Antibody Fv substitutions against an AlpA family phage regulatory protein

The target is an AlpA family phage regulatory protein from Alphaproteobacteria.

Target sequence: MSTTNLNISVIEKRMFKETEAASYAGLPVKHFKIACPVQPIQLRQGVLLWDKRDLDLWIDDVKTGTQATTHDAILARL

Starting Fv, numbered sequentially along each chain: VH: EVQLQESGAELMKPGASVKISCKATGYTFTDDFMEWIKQRPGHSLEWIGEIDPEDGEPYYNEKVKGKVTFTADASSNTAYMQLSSLTSEDSAVYYCARGGSGFEYWGQGTTLTVSS VL: DIELTQSPATLSVTPGDSVSLSCRASQSSSNYAHWYQQKSHESPRLLIKYTNALESGIPSRFSGSGSGTDFTLSINSVETEDFGVYFCQQKYNGRYTFGGGTKLDIK

A model of the two together, with the target as the first chain:
């Protein structure tokens, strides 16, 4: 009887397309489109990506209330 | 192809009510908010509000509170805006638009004329 | 509420000129703005979203820039089909706001 070893590595994603960014923020895509103030990066024509660190900063600001506009926008949709 | 088809032009008397429709095709109607925009002749675009067609929840610009009512019918892929107690200030072109970060798809506009 | 102030209100140019249209927000809000073109008797057309991302089918002579409260739409070598009114847009505190518009006219 031989044994098989599985090596699984997981690479944490840094750049998200819109559907992934919405999922990361815990929002339906249509609500993410409305609520998120983060400027995406244009990698090339027609390709927009959201940086996880920018999303994290936004979420942290909502948690602390330091960006009132973002905080109010999320509360208005909830 | 995404298309938003609005109802036809309306000529109304002061004090009446009108209901403008916006039928969506070419995408899943409940995937995005439906936006409503007013443009008086020679004026800028004025955002009136939006509706989530999935649960029917409307969100209004405070400036139009009490003037407009949004509804949506997911079975017919149609959003509606009702304007009540019409005055000459309500004479404008009214657009629906598919919501998003930017409004990529617009209806053709509904011209409303309110005159005695 | 924020106000978006567009300047100049009217810009008269000859085809081939390069122009810049200004949009200024009254306070810091979203870190981006969207730009629309409206020709006579037409619905608005989205040109640029997220300050600098050209929509599909928009000529490369259009570009956008800016951050914070100051945003610019630039047209390199204006063509006759570019005449019309240009609007900027932001979302702030659950509300969309459009600028007053800049009319691009033939000189």
């Amino acid at each position: 009887m031989s044994t098989t070893n599985l090596n699984i590595s997981v690479i944490e994603k840094r750049m998200f397309k819109e559907t992934e960014a919405a999922s990361y923020a815990g929002l339906p895509v249509k609500h993410f489109k409305i609520a998120c103030p983060v400027q995406p990066i244009q990698l090339r024509q027609g390709v927009l990506l959201w940086d996880k660190r920018d999303l994290d900063l936004w979420i942290d600001d909502v948690k602390t209330g330091t960006q009132a506009t973002t905080h109010d926008a999320i509360l208005a949709r909830l | 192809e995404v298309q938003l088809q609005e109802s036809g032009a309306e000529l109304m008397k002061p004090g009446a009510s009108v209901k403008i429709s916006c039928k969506a095709t070419g995408y899943t109607f409940t995937d995005d908010f439906m936006e409503w925009i007013k443009q008086r002749p020679g004026h800028s675009l004025e955002w009136i509000g939006e509706i989530d067609p999935e649960d029917g929840e409307p969100y209004y610009n405070e400036k139009v509170k009490g003037k407009v009512t949004f509804t949506a019918d997911a079975s017919s892929n149609t959003a509606y805006m009702q304007l009540s107690s019409l005055t000459s200030e309500d004479s404008a072109v009214y657009y629906c638009a598919r919501g998003g970060s930017g409004f990529e798809y617009w209806g053709q506009g509904t011209t409303l004329t309110v005159s005695s | 509420d924020i106000e978006l102030t567009q300047s100049p209100a009217t810009l008269s140019v000859t085809p081939g000129d390069s122009v810049s249209l200004s949009c200024r927000a009254s306070q810091s809000s979203s870190n981006y703005a969207h730009w629309y073109q409206q020709k006579s008797h037409e619905s608005p057309r989205l040109l640029i979203k997220y300050t600098n991302a050209l929509e599909s089918g928009i000529p490369s002579r259009f570009s956008g820039s800016g951050s914070g409260t100051d945003f610019t739409l630039s047209i390199n070598s204006v063509e006759t089909e570019d005449f019309g009114v240009y609007f900027c847009q932001q979302k702030y505190n659950g509300r969309y706001t459009f600028g007053g518009g800049t009319k691009l006219d033939i000189k």

All structures and effects on binding are computed, and none has been measured.

1. Changing VH Gly100 to Tyr, VH Ser101 to Asn and VL Tyr50 to Pro gives a large predicted loss. VL Tyr50 originally lies against target Pro40, Leu48 and Trp50 and makes a backbone hydrogen bond to target Gln39, while both VH residues graze target Lys33. The variant cannot be placed reliably. Losing the aromatic ring is a plausible cause, as is crowding in CDR-H3.

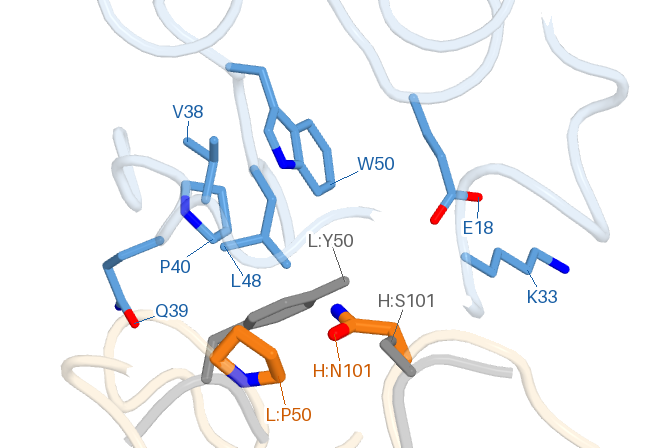
VL Tyr50 to Pro and VH Ser101 to Asn are overlaid on the earlier pose, with old side chains gray, new ones orange, and target residues, including Lys33, Pro40 and Trp50, blue. Only one of the repeated predictions is pictured each time, with dashes for its possible hydrogen bonds; the discussion ignores those that don't recur across predictions.

2. VH Phe33 to Tyr, VL Ala53 to Pro and VL Leu54 to Pro are together predicted to weaken binding. VH Phe33 rests on target Lys30, His31 and Ile34, whereas the VL pair makes only light contact around target Gln42. The new pose is uncertain; a poorly accommodated hydroxyl or a proline-distorted CDR-L2 could be responsible.

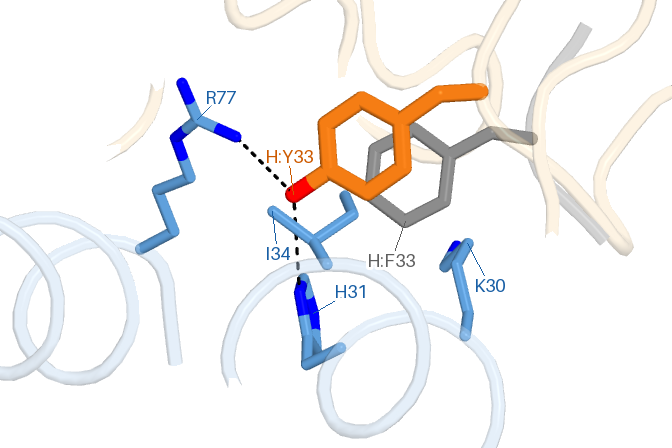
VH Phe33 to Tyr is shown with target Lys30, His31 and Ile34.

3. VL Leu54 to Val leaves predicted affinity about the same and is not kept. Leucine brushes target Gln42 and Gln45, and valine makes a backbone hydrogen bond to that same Gln45. The side chain appears to contribute little.

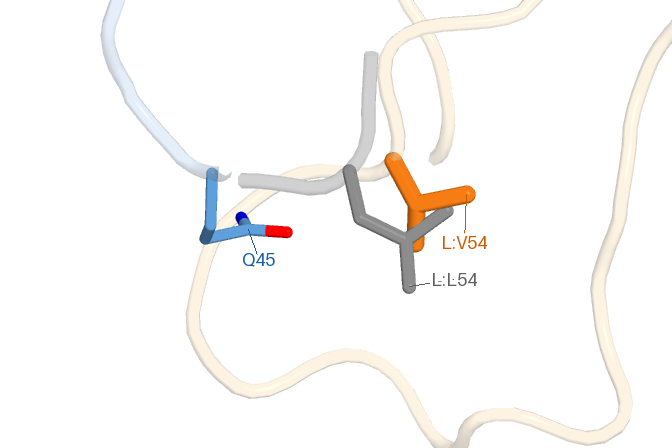
VL Leu54 to Val appears beside target Gln45.

4. Combining VH Asp31 to Asn, VL Leu54 to Tyr and VL Gly94 to Ser is predicted to be harmless but brings no gain. Before and after, these positions only skim target Lys30, Gln42 and Gln45, and Arg77, respectively, suggesting a tolerant rim. The starting Fv remains the working design.

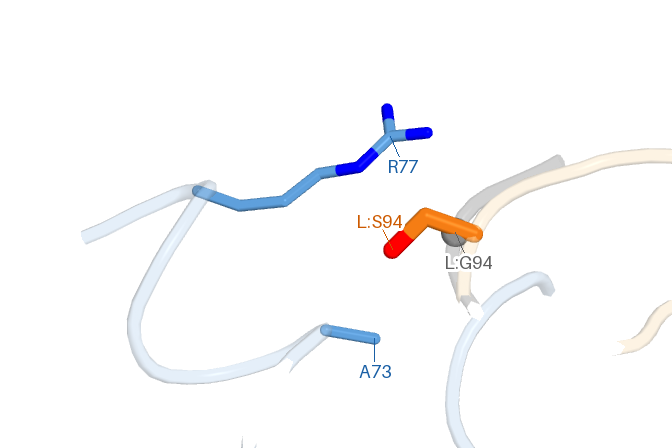
VL Gly94 to Ser is drawn with target Ala73 and Arg77.

5. With VH Asp52 to His and VL Lys91 to Glu, computed binding goes down sharply. VH Asp52 forms a salt bridge with target Lys30. VL Lys91 lies against target Ile34 and hydrogen-bonds to its backbone, close to the like-charged target Arg77. No dependable pose emerges, and any relief of repulsion is probably outweighed by losing the bridge, the hydrogen bond or both.

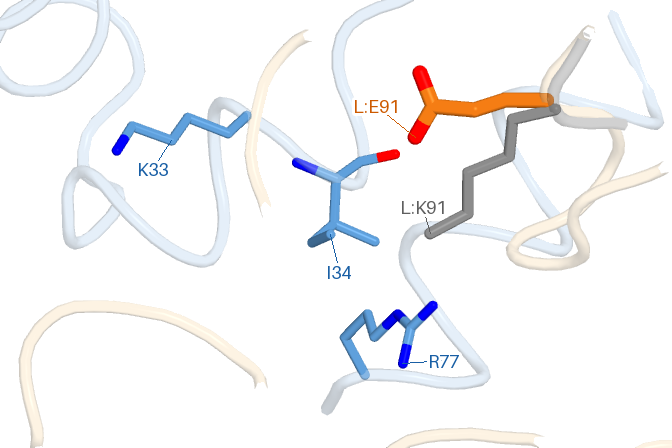
VL Lys91 to Glu is overlaid on the earlier pose near target Ile34 and Arg77.

6. VH Glu50 to Gln, VH Asp52 to Glu and VH Gly100 to Val are jointly predicted to be very harmful. The original acids pair with target Arg77 and Lys30, respectively, and the glycine sits by target Lys33 and Ile34. With the variant's placement unresolved, the lost charge, longer acid and added bulk all remain possible causes.

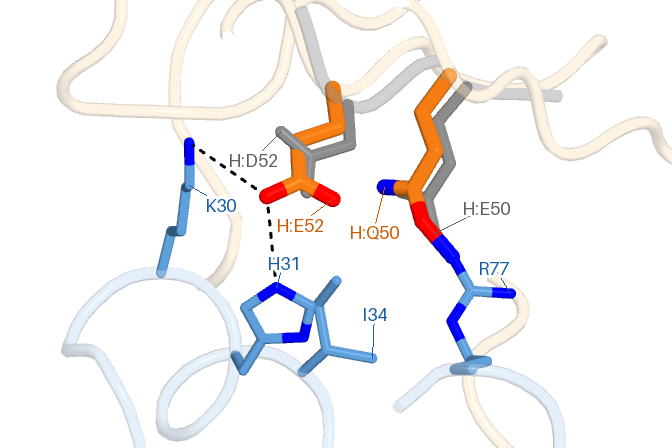
VH Asp52 to Glu and VH Glu50 to Gln appear with target Lys30 and Arg77.

7. After VH Phe33 to Asp, VH Glu54 to Trp and VL Asn52 to Ser, predicted affinity is far lower. The VH substitutions remove both a ring and a salt bridge from target Lys30, while VL Asn52 has only marginal contacts to lose. Disruption around that lysine seems likely, although there is no reliable pose to confirm it.

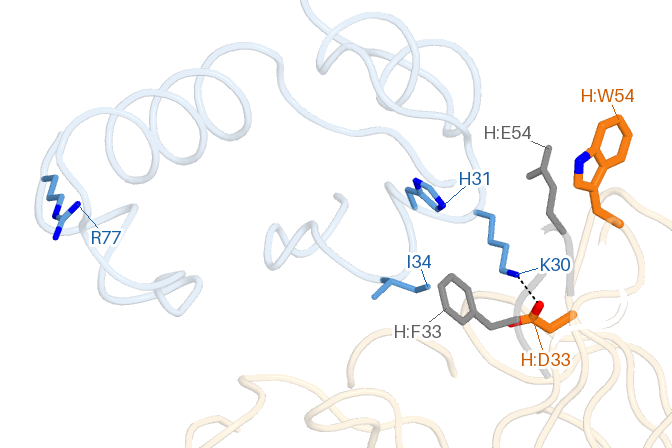
VH Phe33 to Asp and VH Glu54 to Trp are shown with target Lys30, His31 and Ile34.

8. VH Phe33 to Ser alone produces a predicted loss. Serine scarcely reaches target Lys30 and Ile34 and loses target His31 altogether. The ring probably serves to cover the isoleucine and the hydrocarbon stem of the lysine, which a small polar group cannot do.

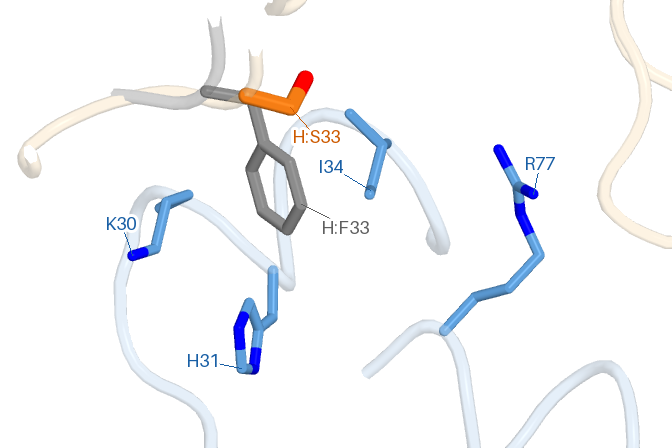
VH Phe33 to Ser is drawn beside target Lys30, His31 and Ile34.

9. VH Asp31 to Asn alone leaves computed binding essentially unchanged and is not adopted. Either residue only grazes target Lys30, so an acid merely near this lysine seems to add little.

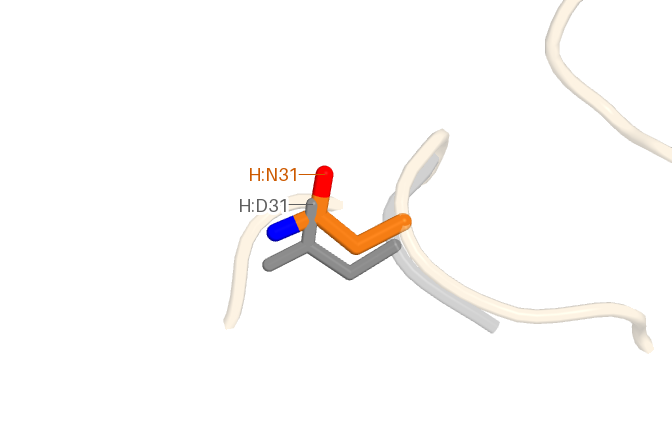
VH Asp31 to Asn is shown with no target residue close enough to draw.

10. Changing VH Asp32 to Phe, VH Asp52 to Ile and VL Glu55 to Lys is predicted to weaken binding greatly. The aspartates form salt bridges with target Lys33 and Lys30, respectively, and VL Glu55 brushes target Gln45. The variant has no trustworthy pose, plausibly because hydrophobic replacements cannot balance the lysines' charges.

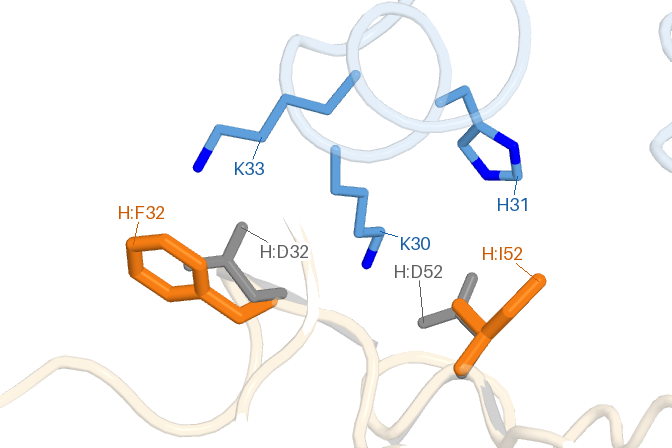
VH Asp32 to Phe and VH Asp52 to Ile are overlaid on the earlier pose near target Lys30 and Lys33.

11. VL Tyr32 to Phe yields a predicted gain, and this variant becomes the working design. The ring keeps its contact with target Pro37, Val38 and Gln39 but gives up a hydrogen bond to the backbone of target Cys36. That bond may not repay the cost of stripping water from the hydroxyl against this largely nonpolar loop.

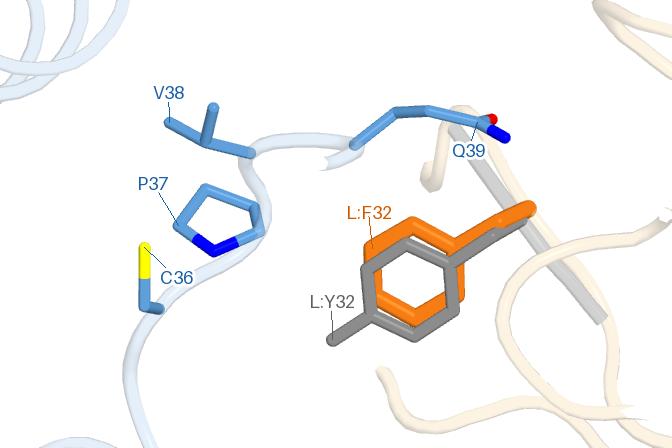
VL Tyr32 to Phe appears with target Cys36 through Gln39.

12. With VL Lys91 to Tyr and VL Gly94 to Met, predicted affinity is higher, and both are carried forward. VL Tyr91 stays against target Ile34 without the lysine's hydrogen bond, and VL Met94 reaches target Ala73 and Arg77, where glycine has no steady contact. Backbone groups of target Lys33 and Pro37 gain hydrogen bonds with VH Ser101 and VL Asn31, respectively. VH Tyr59 meets target Arg77, while VL Phe32 loses target Val38. Better nonpolar packing may explain the result, but neither substitution is isolated.

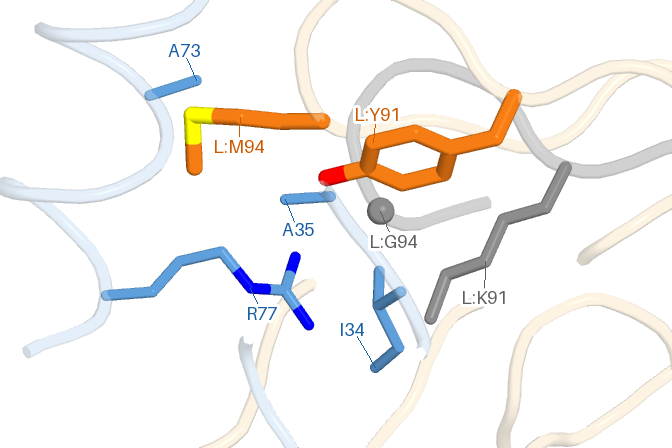
VL Lys91 to Tyr and VL Gly94 to Met are drawn with target Ile34, Ala73 and Arg77.

13. VH Ser101 to Leu, VH Gly102 to Ala and VL Asn93 to Arg are together predicted to strengthen binding, and all join the working design. VH Leu101 trades the backbone hydrogen bond with target Lys33 for packing, probably along the lysine's stem. VH position 102 has no steady contact either way, and VL position 93 loses target Thr69. Elsewhere, VL Phe32, Asn52 and Ala53 engage target Val38, Gln39 and Leu48, respectively, and VH Arg98 no longer sits near the like-charged target Lys33. These shifts may outweigh the lost packing of VH Phe33 with target Ile34 and VH Asp52 with target Lys30, though no single substitution can be credited.

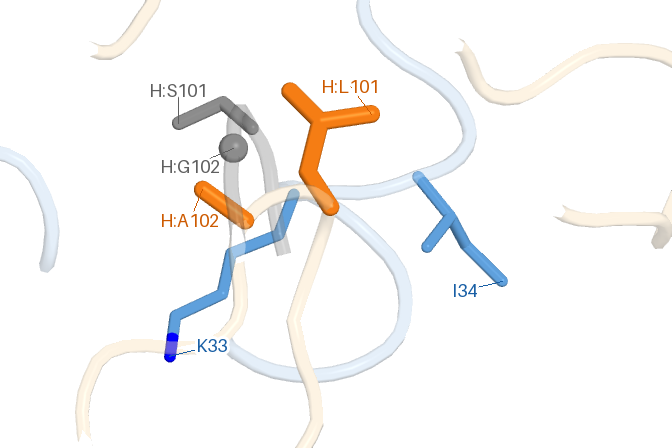
VH Ser101 to Leu and VH Gly102 to Ala appear with target Lys33 and Ile34.

14. VH Gly99 to Pro with VL Ser56 to Pro brings a large predicted loss, so neither is kept. VH position 99 still skims target Lys33, and VL Pro56 settles against target Gly46. VH Leu101 gains target Ile34, but VH Arg98 again approaches target Lys33 and VL Asn52 loses its hydrogen bond to target Gln39. These modest changes hardly explain so large an effect; backbone strain may contribute.

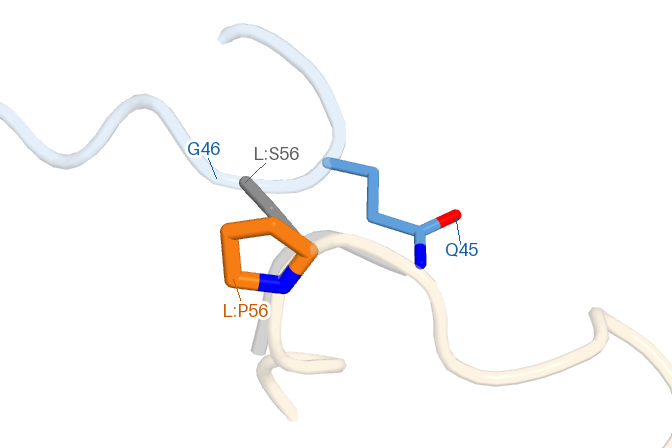
VL Ser56 to Pro is shown beside target Gln45 and Gly46.

15. On changing VH Asp31 to Ser, VL Tyr50 to Leu and VL Tyr91 to Trp, computed binding goes down steeply, and the working design stands. No credible pose is found. VH Asp31 is peripheral, so the VL substitutions are likelier causes: leucine may cover target Pro40, Leu48 and Trp50 less well than tyrosine, and tryptophan may be too bulky beside target Ile34.

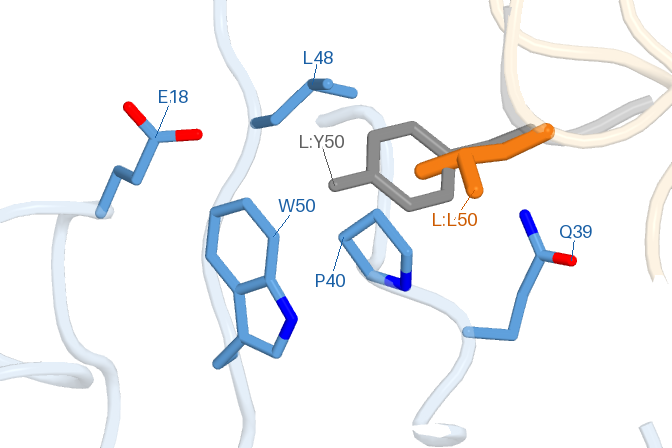
VL Tyr50 to Leu is overlaid on the earlier pose near target Pro40, Leu48 and Trp50.

The best design is variant 13, with predicted affinity far above the start. It carries VH Leu101 and Ala102, and VL Phe32, Tyr91, Arg93 and Met94.

Final sequence: VH: EVQLQESGAELMKPGASVKISCKATGYTFTDDFMEWIKQRPGHSLEWIGEIDPEDGEPYYNEKVKGKVTFTADASSNTAYMQLSSLTSEDSAVYYCARGGLAFEYWGQGTTLTVSS VL: DIELTQSPATLSVTPGDSVSLSCRASQSSSNFAHWYQQKSHESPRLLIKYTNALESGIPSRFSGSGSGTDFTLSINSVETEDFGVYFCQQYYRMRYTFGGGTKLDIK

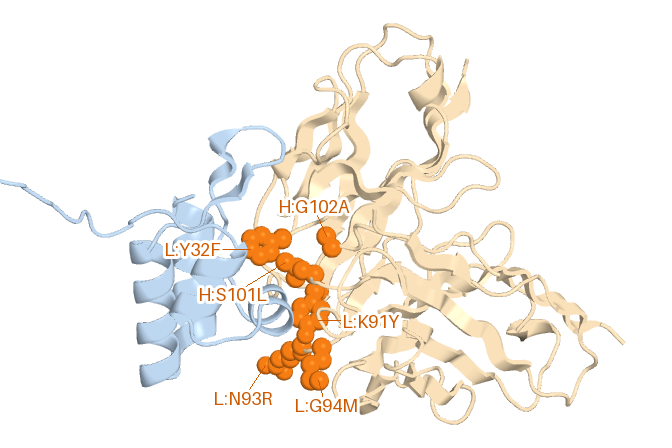
The final complex shows the target in pale blue, the binder in pale orange and the substituted side chains as orange spheres.

On the target's helix, the predictions favor meeting each lysine with both charge and nonpolar surface: VH Asp52, Glu54 and Phe33 for target Lys30, and VH Asp32 and Leu101 for target Lys33. Along the neighboring loop and strand they favor aromatic rings, with phenylalanine at VL 32 on target Pro37 through Gln39 and tyrosine at VL 50 on target Pro40, Leu48 and Trp50. VL Tyr91 covers target Ile34, and CDR-L2 adds hydrogen bonds to target Gln39, Gln42 and Gln45. Of these preferences, only VH Phe33 and VL Phe32 rest on single substitutions.

VH 31 and VL 54 tolerate some change without predicted benefit. The predictions disfavor a small polar residue at VH 33 and, on evidence from combined substitutions only, replacing the lysine-pairing acids or VL Tyr50, enlarging VH Gly100, or putting proline into CDR-L2 or CDR-H3.